# Substitutions in a minibinder against a clostridial GntR regulator

Our target is a GntR family transcriptional regulator from Clostridia.

Target sequence: MLVIDKFSRKPIYEQIIEGIEREILTGILAEREQLPSIRELSVKLGINPNTIAKAFLELDRAGVIISSQGRGCFVAADAIERIQERFIPKIAEIRTLAAELASAGIDEKTVQAAVHAAYEENFRKDENL

Starting binder: DDYDDEEEIRFMIRILIAEAPNGSEETEEEQLAWLLYLLYQLADGDEEIFELALRILIEELSQ

Computed backbone of the complex, before any changes:
Amino acid sequence: MLVIDKFSRKPIYEQIIEGIEREILTGILAEREQLPSIRELSVKLGINPNTIAKAFLELDRAGVIISSQGRGCFVAADAIERIQERFIPKIAEIRTLAAELASAGIDEKTVQAAVHAAYEENFRKDENL
Amino acid sequence: DDYDDEEEIRFMIRILIAEAPNGSEETEEEQLAWLLYLLYQLADGDEEIFELALRILIEELSQ
């Protein structure tokens, strides 16, 4: 379910993008599935249709959704891959941080435990959705 | 205004055209009214932007 915080400093259209991407990554929205319509989202969330259209535009530009003339918008067949590609550079950042920790003498098992804990915390967040 | 602004409006209009029939039992006339209303809001009182959006809408619907 999309949750929008109208009092957040994060623009509403960015929150819509992130919510849709999360639903795709978690399987709530399947690849090739039709998105909820702009009309439905506008009513459900109480948000101007043009704001939702802006979010759809950005998702389309990123290749995460596809607009089909006269049929609405659909999750791209490779949407999960497209979303995950945005995060791949973070592996290089993790390598850099790990090298710094290693040069400071921090044991590898300590670093591994931190990574494991982060994944466990994220898994719990998904279950509470 | 410039090339990037017109292209941005065009992509927005393509999304709106794709979505006009979606989730609705509206007639084609009602779908067009929805589109025009949203373009009017997008322009926010700027006649030049509204005219540009209308020209782009006509172009996109003519395909």
């Amino acid at each position: 379910m999309l949750v929008i915080d109208k009092f957040s400093r994060k623009p509403i259209y960015e929150q819509i993008i992130e919510g849709i991407e999360r639903e795709i990554l978690t399987g709530i929205l399947a690849e090739r599935e039709q998105l909820p319509s702009i009309r439905e989202l506008s009513v459900k969330l109480g948000i101007n249709p043009n704001t939702i259209a802006k979010a759809f535009l950005e998702l389309d530009r990123a290749g995460v959704i596809i607009s089909s003339q006269g049929r609405g918008c659909f999750v791209a067949a490779d949407a999960i891959e497209r979303i995950q590609e945005r995060f791949i550079p973070k592996i290089a950042e993790i390598r850099t941080l790990a090298a710094e920790l290693a040069s400071a003498g921090i044991d590898e098992k300590t670093v591994q435990a931190a990574v494991h804990a982060a994944y466990e915390e994220n898994f719990r967040k998904d279950e509470n959705l | 205004d410039d090339y990037d602004d017109e292209e941005e409006i065009r992509f927005m209009i393509r999304i709106l055209i794709a979505e006009a029939p979606n989730g609705s039992e509206e007639t084609e006339e009602e779908q067009l009214a929805w589109l025009l209303y949203l373009l009017y809001q997008l322009a926010d009182g700027d006649e030049e932007i509204f005219e540009l959006a209308l020209r782009i809408l006509i172009e996109e619907l003519s395909q």

All the structures and binding outcomes here are computed predictions, not measurements.

## E19K/L38R

With E19K/L38R, predicted binding deteriorates sharply versus the starting design. The binder's E19, in helix 1, hydrogen-bonds to the backbone of target I38 and C73, while its L38, in helix 2, rests against target P49 and N50. The variant cannot be placed reliably. Lysine cannot accept hydrogen bonds as glutamate does, a plausible cause, though the arginine may also contribute.

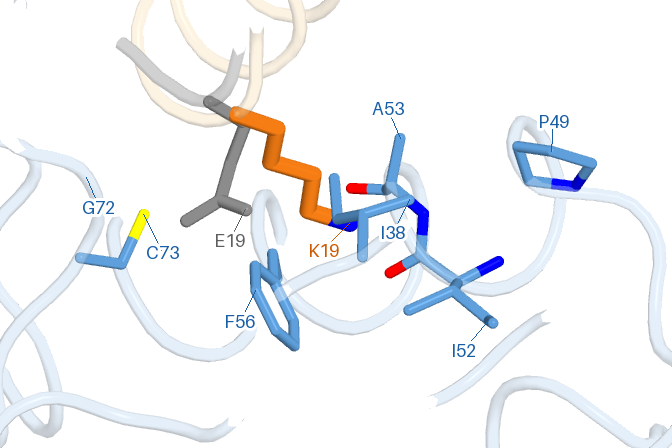
E19K, overlaid on the earlier pose near target I38 and C73, with the old side chain gray, the new one orange and target residues blue. In every panel, a dashed line is a polar contact in that particular model; a bond that most other predictions lack is treated as absent in the text.

## I15L/A18I

Predicted binding by the I15L/A18I variant resembles that of the start, which we keep. In helix 1, leucine 15 retains target A53, F56 and L57 but loses D60. Isoleucine 18 reaches target S67 and Q69 but gives up a backbone hydrogen bond with G72, and the binder's E19 loses its bond to target C73. Gains and losses may simply cancel.

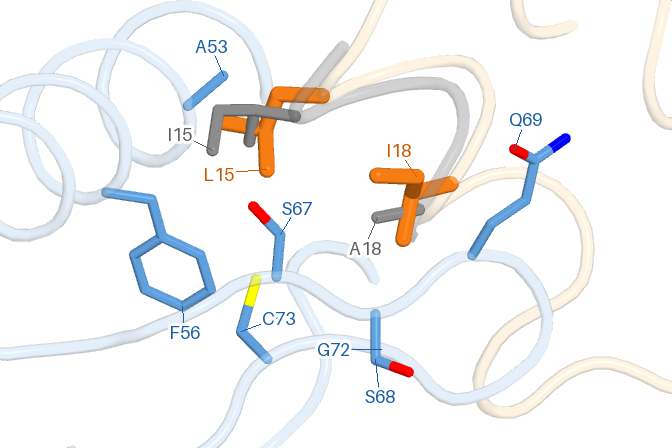
I15L/A18I beside target A53, F56, S67, Q69 and G72.

## G23V/W34Y/L38I/L42V

Benchmarked against the start, G23V/W34Y/L38I/L42V ranks lower for predicted binding. Originally, the binder's W34 and L38 cover target I38, R39, P49 and N50, while its G23 and L42 only graze the surface. No dependable pose emerges. Reshaping three helix 2 side chains may spoil their fit, or valine may strain the loop at 23.

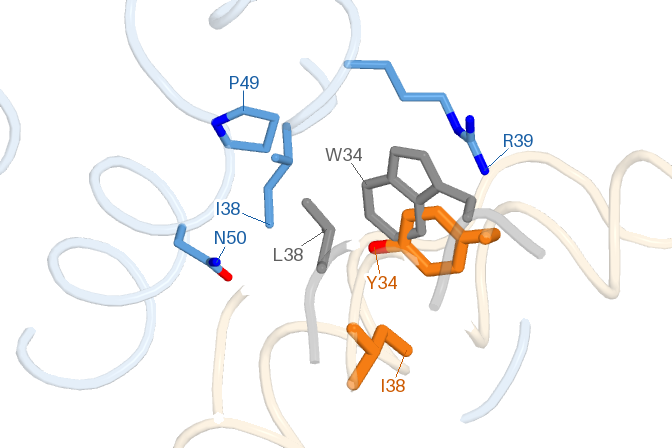
W34Y/L38I, overlaid on the earlier pose, with target I38, R39, P49 and N50.

## F11Y/L42F

With F11Y/L42F, modelled binding weakens versus the start. The binder's F11, in helix 1, leans on target L57, and its L42 brushes target N50. Both substitutions add bulk, but the variant's placement is uncertain, so we cannot say whether either crowds the target.

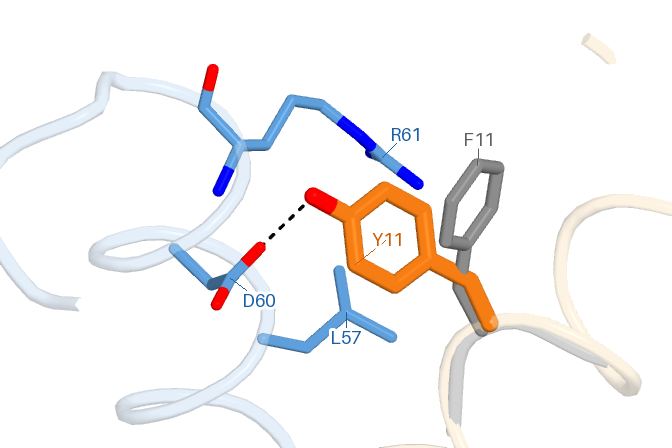
F11Y near target L57, D60 and R61.

## M12D/W34Q

Predicted binding by M12D/W34Q trails far behind that of the start. The binder's M12 lies against target A53 and K54, and its W34 against target I38 and R39. We have no trustworthy new pose, but replacing two large hydrophobic side chains with smaller polar ones probably costs packing on both helices.

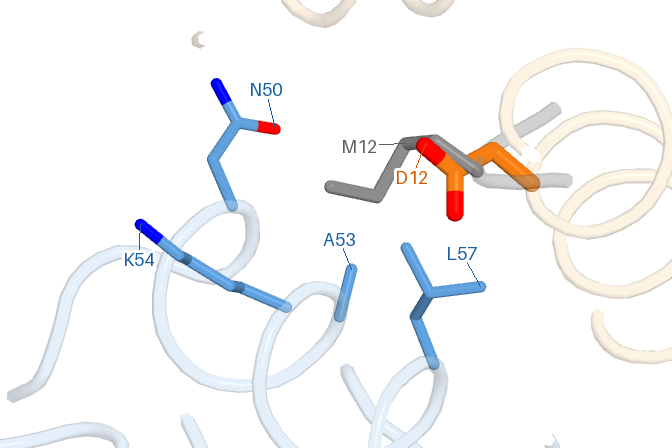
M12D among target N50, A53, K54 and L57.

## Y3F/F11R

Compared with the start, Y3F/F11R ranks far higher for predicted binding. Arginine 11 keeps phenylalanine's contact with target L57, reaches R61 and forms a salt bridge with D60. A long hydrocarbon stem with a charged tip suits a leucine lying beside an acid. Loop position 3 makes no steady contact before or after, so arginine is the likelier contributor, although it is not tested alone. We carry both forward.

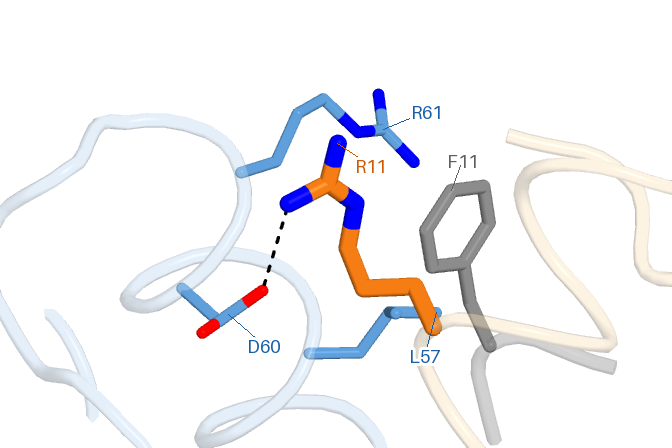
F11R with target L57, D60 and R61.

## D1Y/E19Y

With D1Y/E19Y, computed binding falls steeply versus the best design so far. Binder position 1 has no stable partner either way. Tyrosine 19 touches more of the target and hydrogen-bonds to its D60, but glutamate's side-chain bonds to the target backbone disappear. The pose shifts, and binder A18 loses its bond with target G72. The extra contacts apparently cannot replace that anchoring.

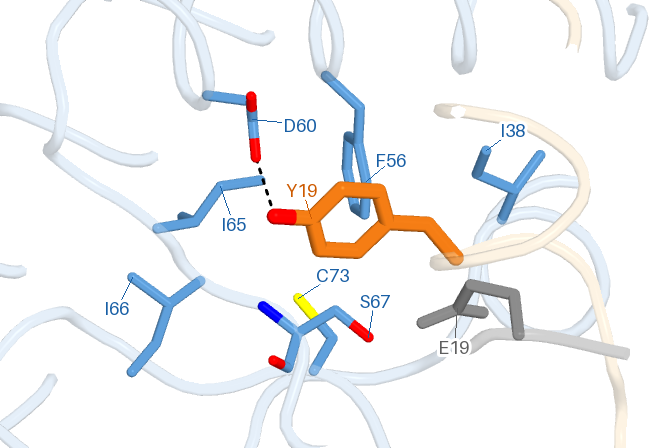
E19Y among target I38, F56, D60, I65 and C73.

## D1I/E8S/R11S/E26R

Expected binding by D1I/E8S/R11S/E26R falls far short of the best design so far. The binder's E8, R11 and E26 form salt bridges with target R61, D60 and R39, respectively. This variant has no reliable pose, but it removes two of those charges and reverses the third, which probably undoes the electrostatic match.

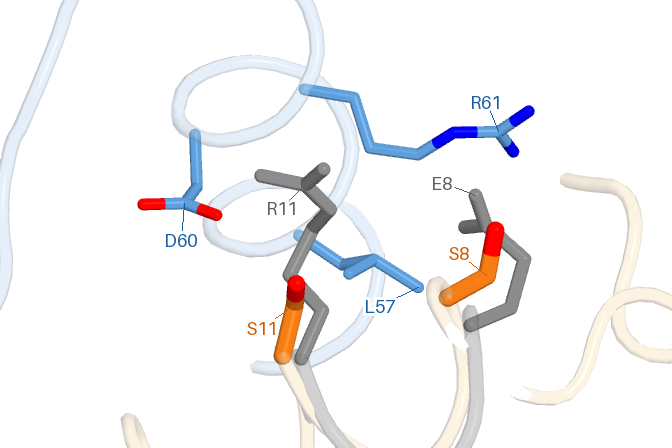
E8S/R11S near target L57, D60 and R61.

## D1F/L16I/I17Y/A18G

Against the best design so far, D1F/L16I/I17Y/A18G ranks far lower for predicted binding. Binder I17 normally meets target Q69, and binder A18 nestles against target S67 and G72. The new contacts cannot be read with confidence. Glycine at 18 and a beta-branched residue at 16 could both destabilize this stretch of helix 1.

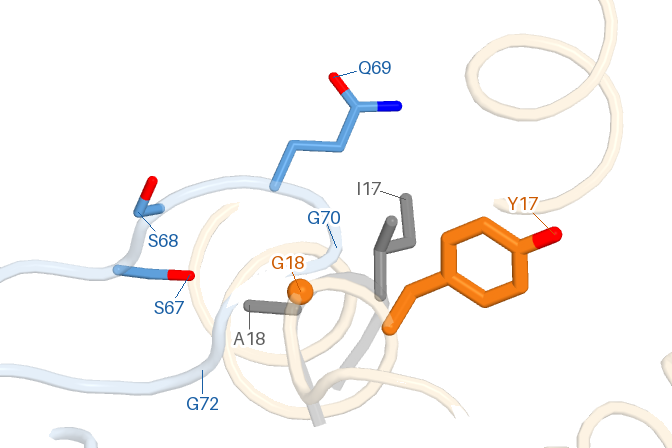
I17Y/A18G beside target S67, Q69 and G72.

## E8D/E26M

With E8D/E26M, predicted binding deteriorates greatly versus the best design so far. Aspartate 8 preserves helix 1's salt bridge with target R61. Methionine at loop position 26 cannot keep the bridge to target R39, which also loses its contacts with binder A20 and W34. That points to E26M as the likelier cause.

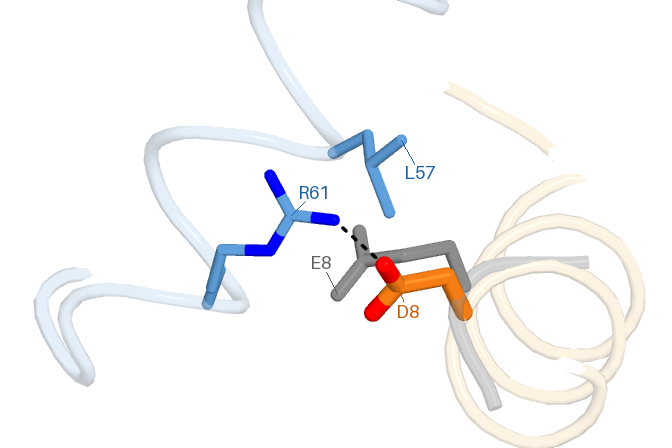
E8D near target L57 and R61.

## E8R/M12L/E19D/A20S

Modelled binding by E8R/M12L/E19D/A20S lags far behind the best design so far. Arginine 8 puts a positive charge beside target R61, and the shorter aspartate 19 bonds to target I38 but no longer to C73. Serine 20 loses the backbone bond to target R39, while leucine 12 keeps methionine's partners. Repulsion and lost hydrogen bonds may both matter.

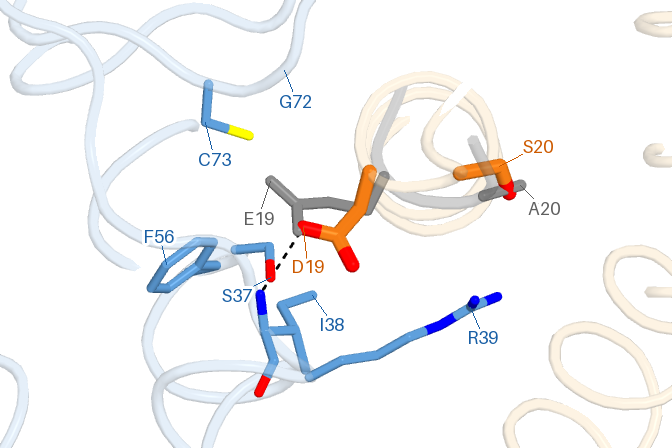
E19D/A20S with target S37, I38, R39 and C73.

## R11L/N22Q

Set against the best design so far, R11L/N22Q ranks about equally for predicted binding, and neither substitution is kept. Leucine 11 still touches target L57 and R61 but forfeits the D60 salt bridge. Glutamine 22, at the end of helix 1, hydrogen-bonds with target Q34, R39 and the G70 backbone. Either these offset the loss, or the bridge matters less than it seems.

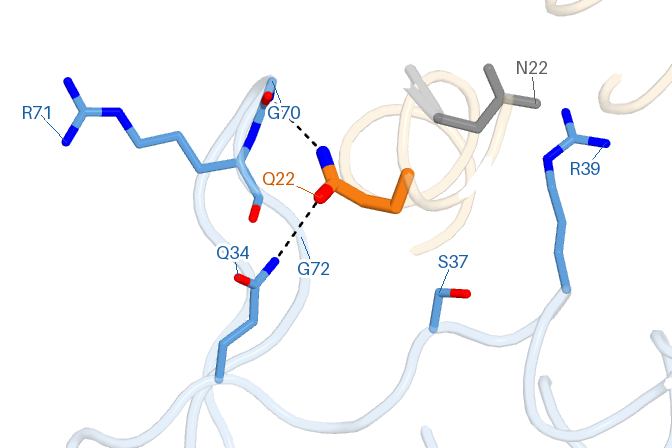
N22Q among target Q34, R39, G70, R71 and G72.

## D2N/P21A

With D2N/P21A, predicted binding improves over the best design so far, and we keep both. Loop position 2 has no steady target contact in either form. Proline 21 touches target G70, whereas alanine only skims target R39. The contacts do not explain the gain, though alanine may be easier to accommodate in helix 1.

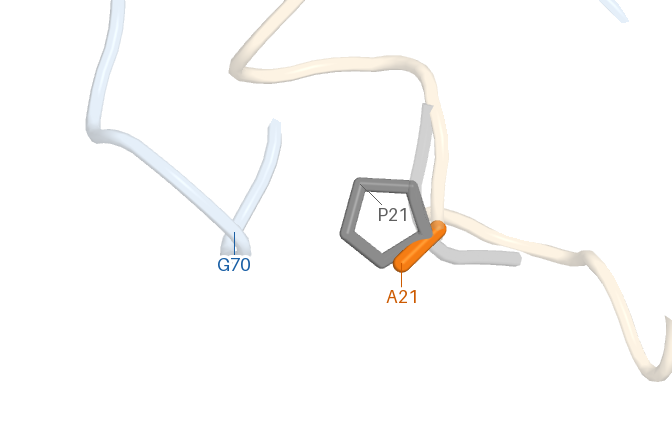
P21A beside target G70.

## A18H/W34D

Computed binding by A18H/W34D is far weaker than that of the best design so far. Histidine 18 adds hydrogen bonds to target S67 and S68, and aspartate 34 forms a salt bridge with target R39. However, tryptophan's packing against target I38 goes, as do the backbone bonds from binder E19 and A20 to target R39. These losses seem to outweigh the new polar contacts.

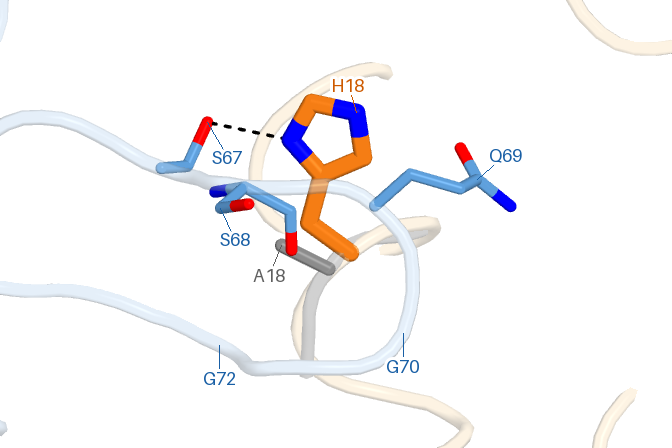
A18H near target S67, S68, Q69 and G72.

## D4E/E8D/N22Q/L42Q

Benchmarked against the best design so far, D4E/E8D/N22Q/L42Q ranks higher for predicted binding. Glutamine 22 keeps asparagine's hydrogen bond to target Q34 and adds one to the R71 backbone. Glutamine 42 turns simple packing against target N50 into a bond to its backbone. Aspartate 8 still pairs with target R61, and loop position 4 has no steady partner. The new bonds plausibly help, though neither is isolated, and all four substitutions go forward.

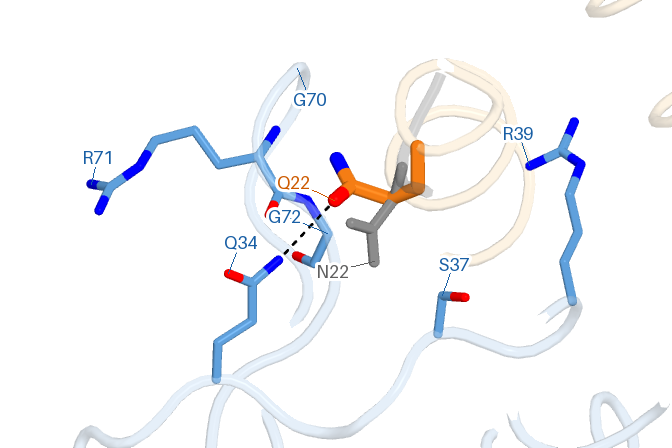
N22Q with target Q34, S37, R71 and G72.

## E19S/T27S

With E19S/T27S, expected binding declines versus the best design so far. Serine 19 bonds to the backbone of target I38 but appears too short to reach C73 as well. Binder A18 and A20 also lose their backbone bonds to the target. Loop position 27 makes no steady contact, so suspicion falls on E19S.

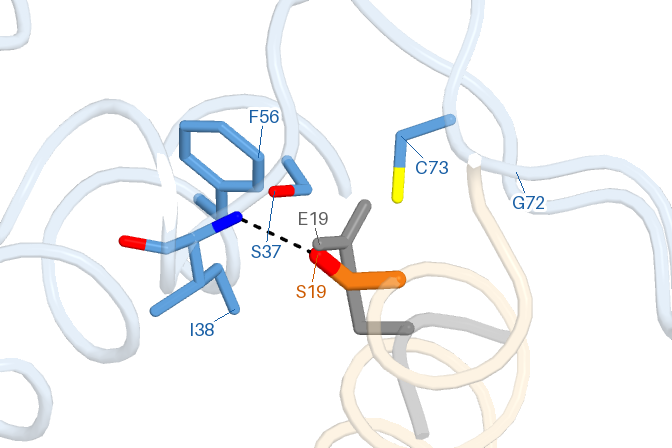
E19S near target S37, I38 and C73.

## E19N/G23E

Predicted binding by E19N/G23E trails the best design so far by a wide margin. Asparagine 19 holds target I38 but lets go of C73, and binder A20 loses its bond to target R39. Glutamate 23 gains a hydrogen bond to target S37, apparently too little to compensate. Losing the loop's flexible glycine may carry its own cost.

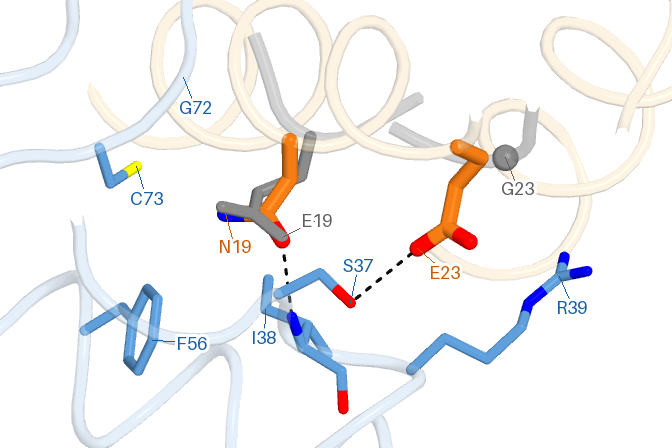
E19N/G23E beside target S37, I38, R39 and C73.

## Q22E/Q42L

Compared with the best design so far, Q22E/Q42L ranks lower for modelled binding. Glutamate 22 keeps the bond to target Q34 but not to the R71 backbone, and leucine 42 merely rests against target N50. Neither side chain can normally donate a hydrogen bond, which supports a role for the glutamine amides without separating the two.

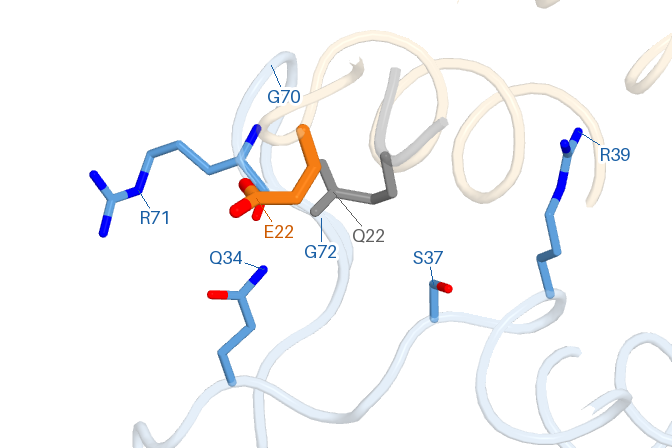
Q22E among target Q34, S37, R71 and G72.

## D2N/Y3F/D4E/E8D/F11R/P21A/N22Q/L42Q

The overall best design carries these eight substitutions. Its predicted binding is far better than the start's, and its interface is modelled with confidence.

Final binder: DNFEDEEDIRRMIRILIAEAAQGSEETEEEQLAWLLYLLYQQADGDEEIFELALRILIEELSQ

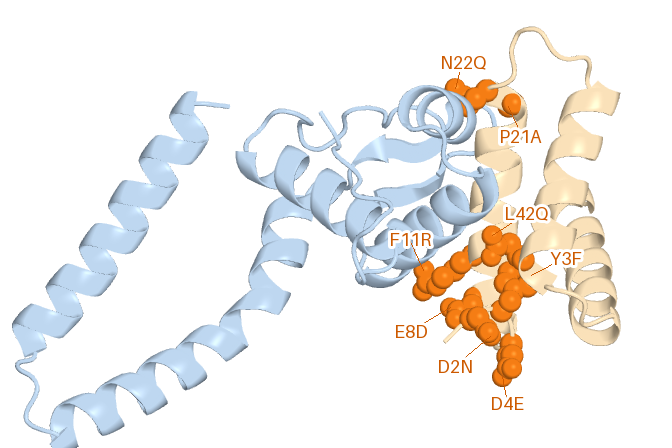
The final complex, with the target pale blue, the binder pale orange and side chains that differ from the start as orange spheres.

So what does this target want? The predictions favor glutamate at binder position 19, spanning the backbone of target I38 and C73. Every variant replacing it fares worse, although each also changes something else. Nearby, they favor alanine at 21 and glutamine at 22, with another glutamine at 42 reaching target N50. Alanine at 18 fits against target G72, though isoleucine appears tolerated.

They also favor matching charges: an acid of either length at 8 for target R61, glutamate at 26 for target R39, and arginine at 11 for target L57 and D60, although leucine there holds level when paired with N22Q. Hydrophobic packing comes from binder M12 and I15 around target L57, binder W34 on target I38 and R39, and binder L38 on target P49 and N50.

The predictions argue against shortening, enlarging or reversing the charge of residue 19, stripping the acids that face the target's arginines, and trading the large hydrophobic side chains at 12 and 34 for smaller polar ones.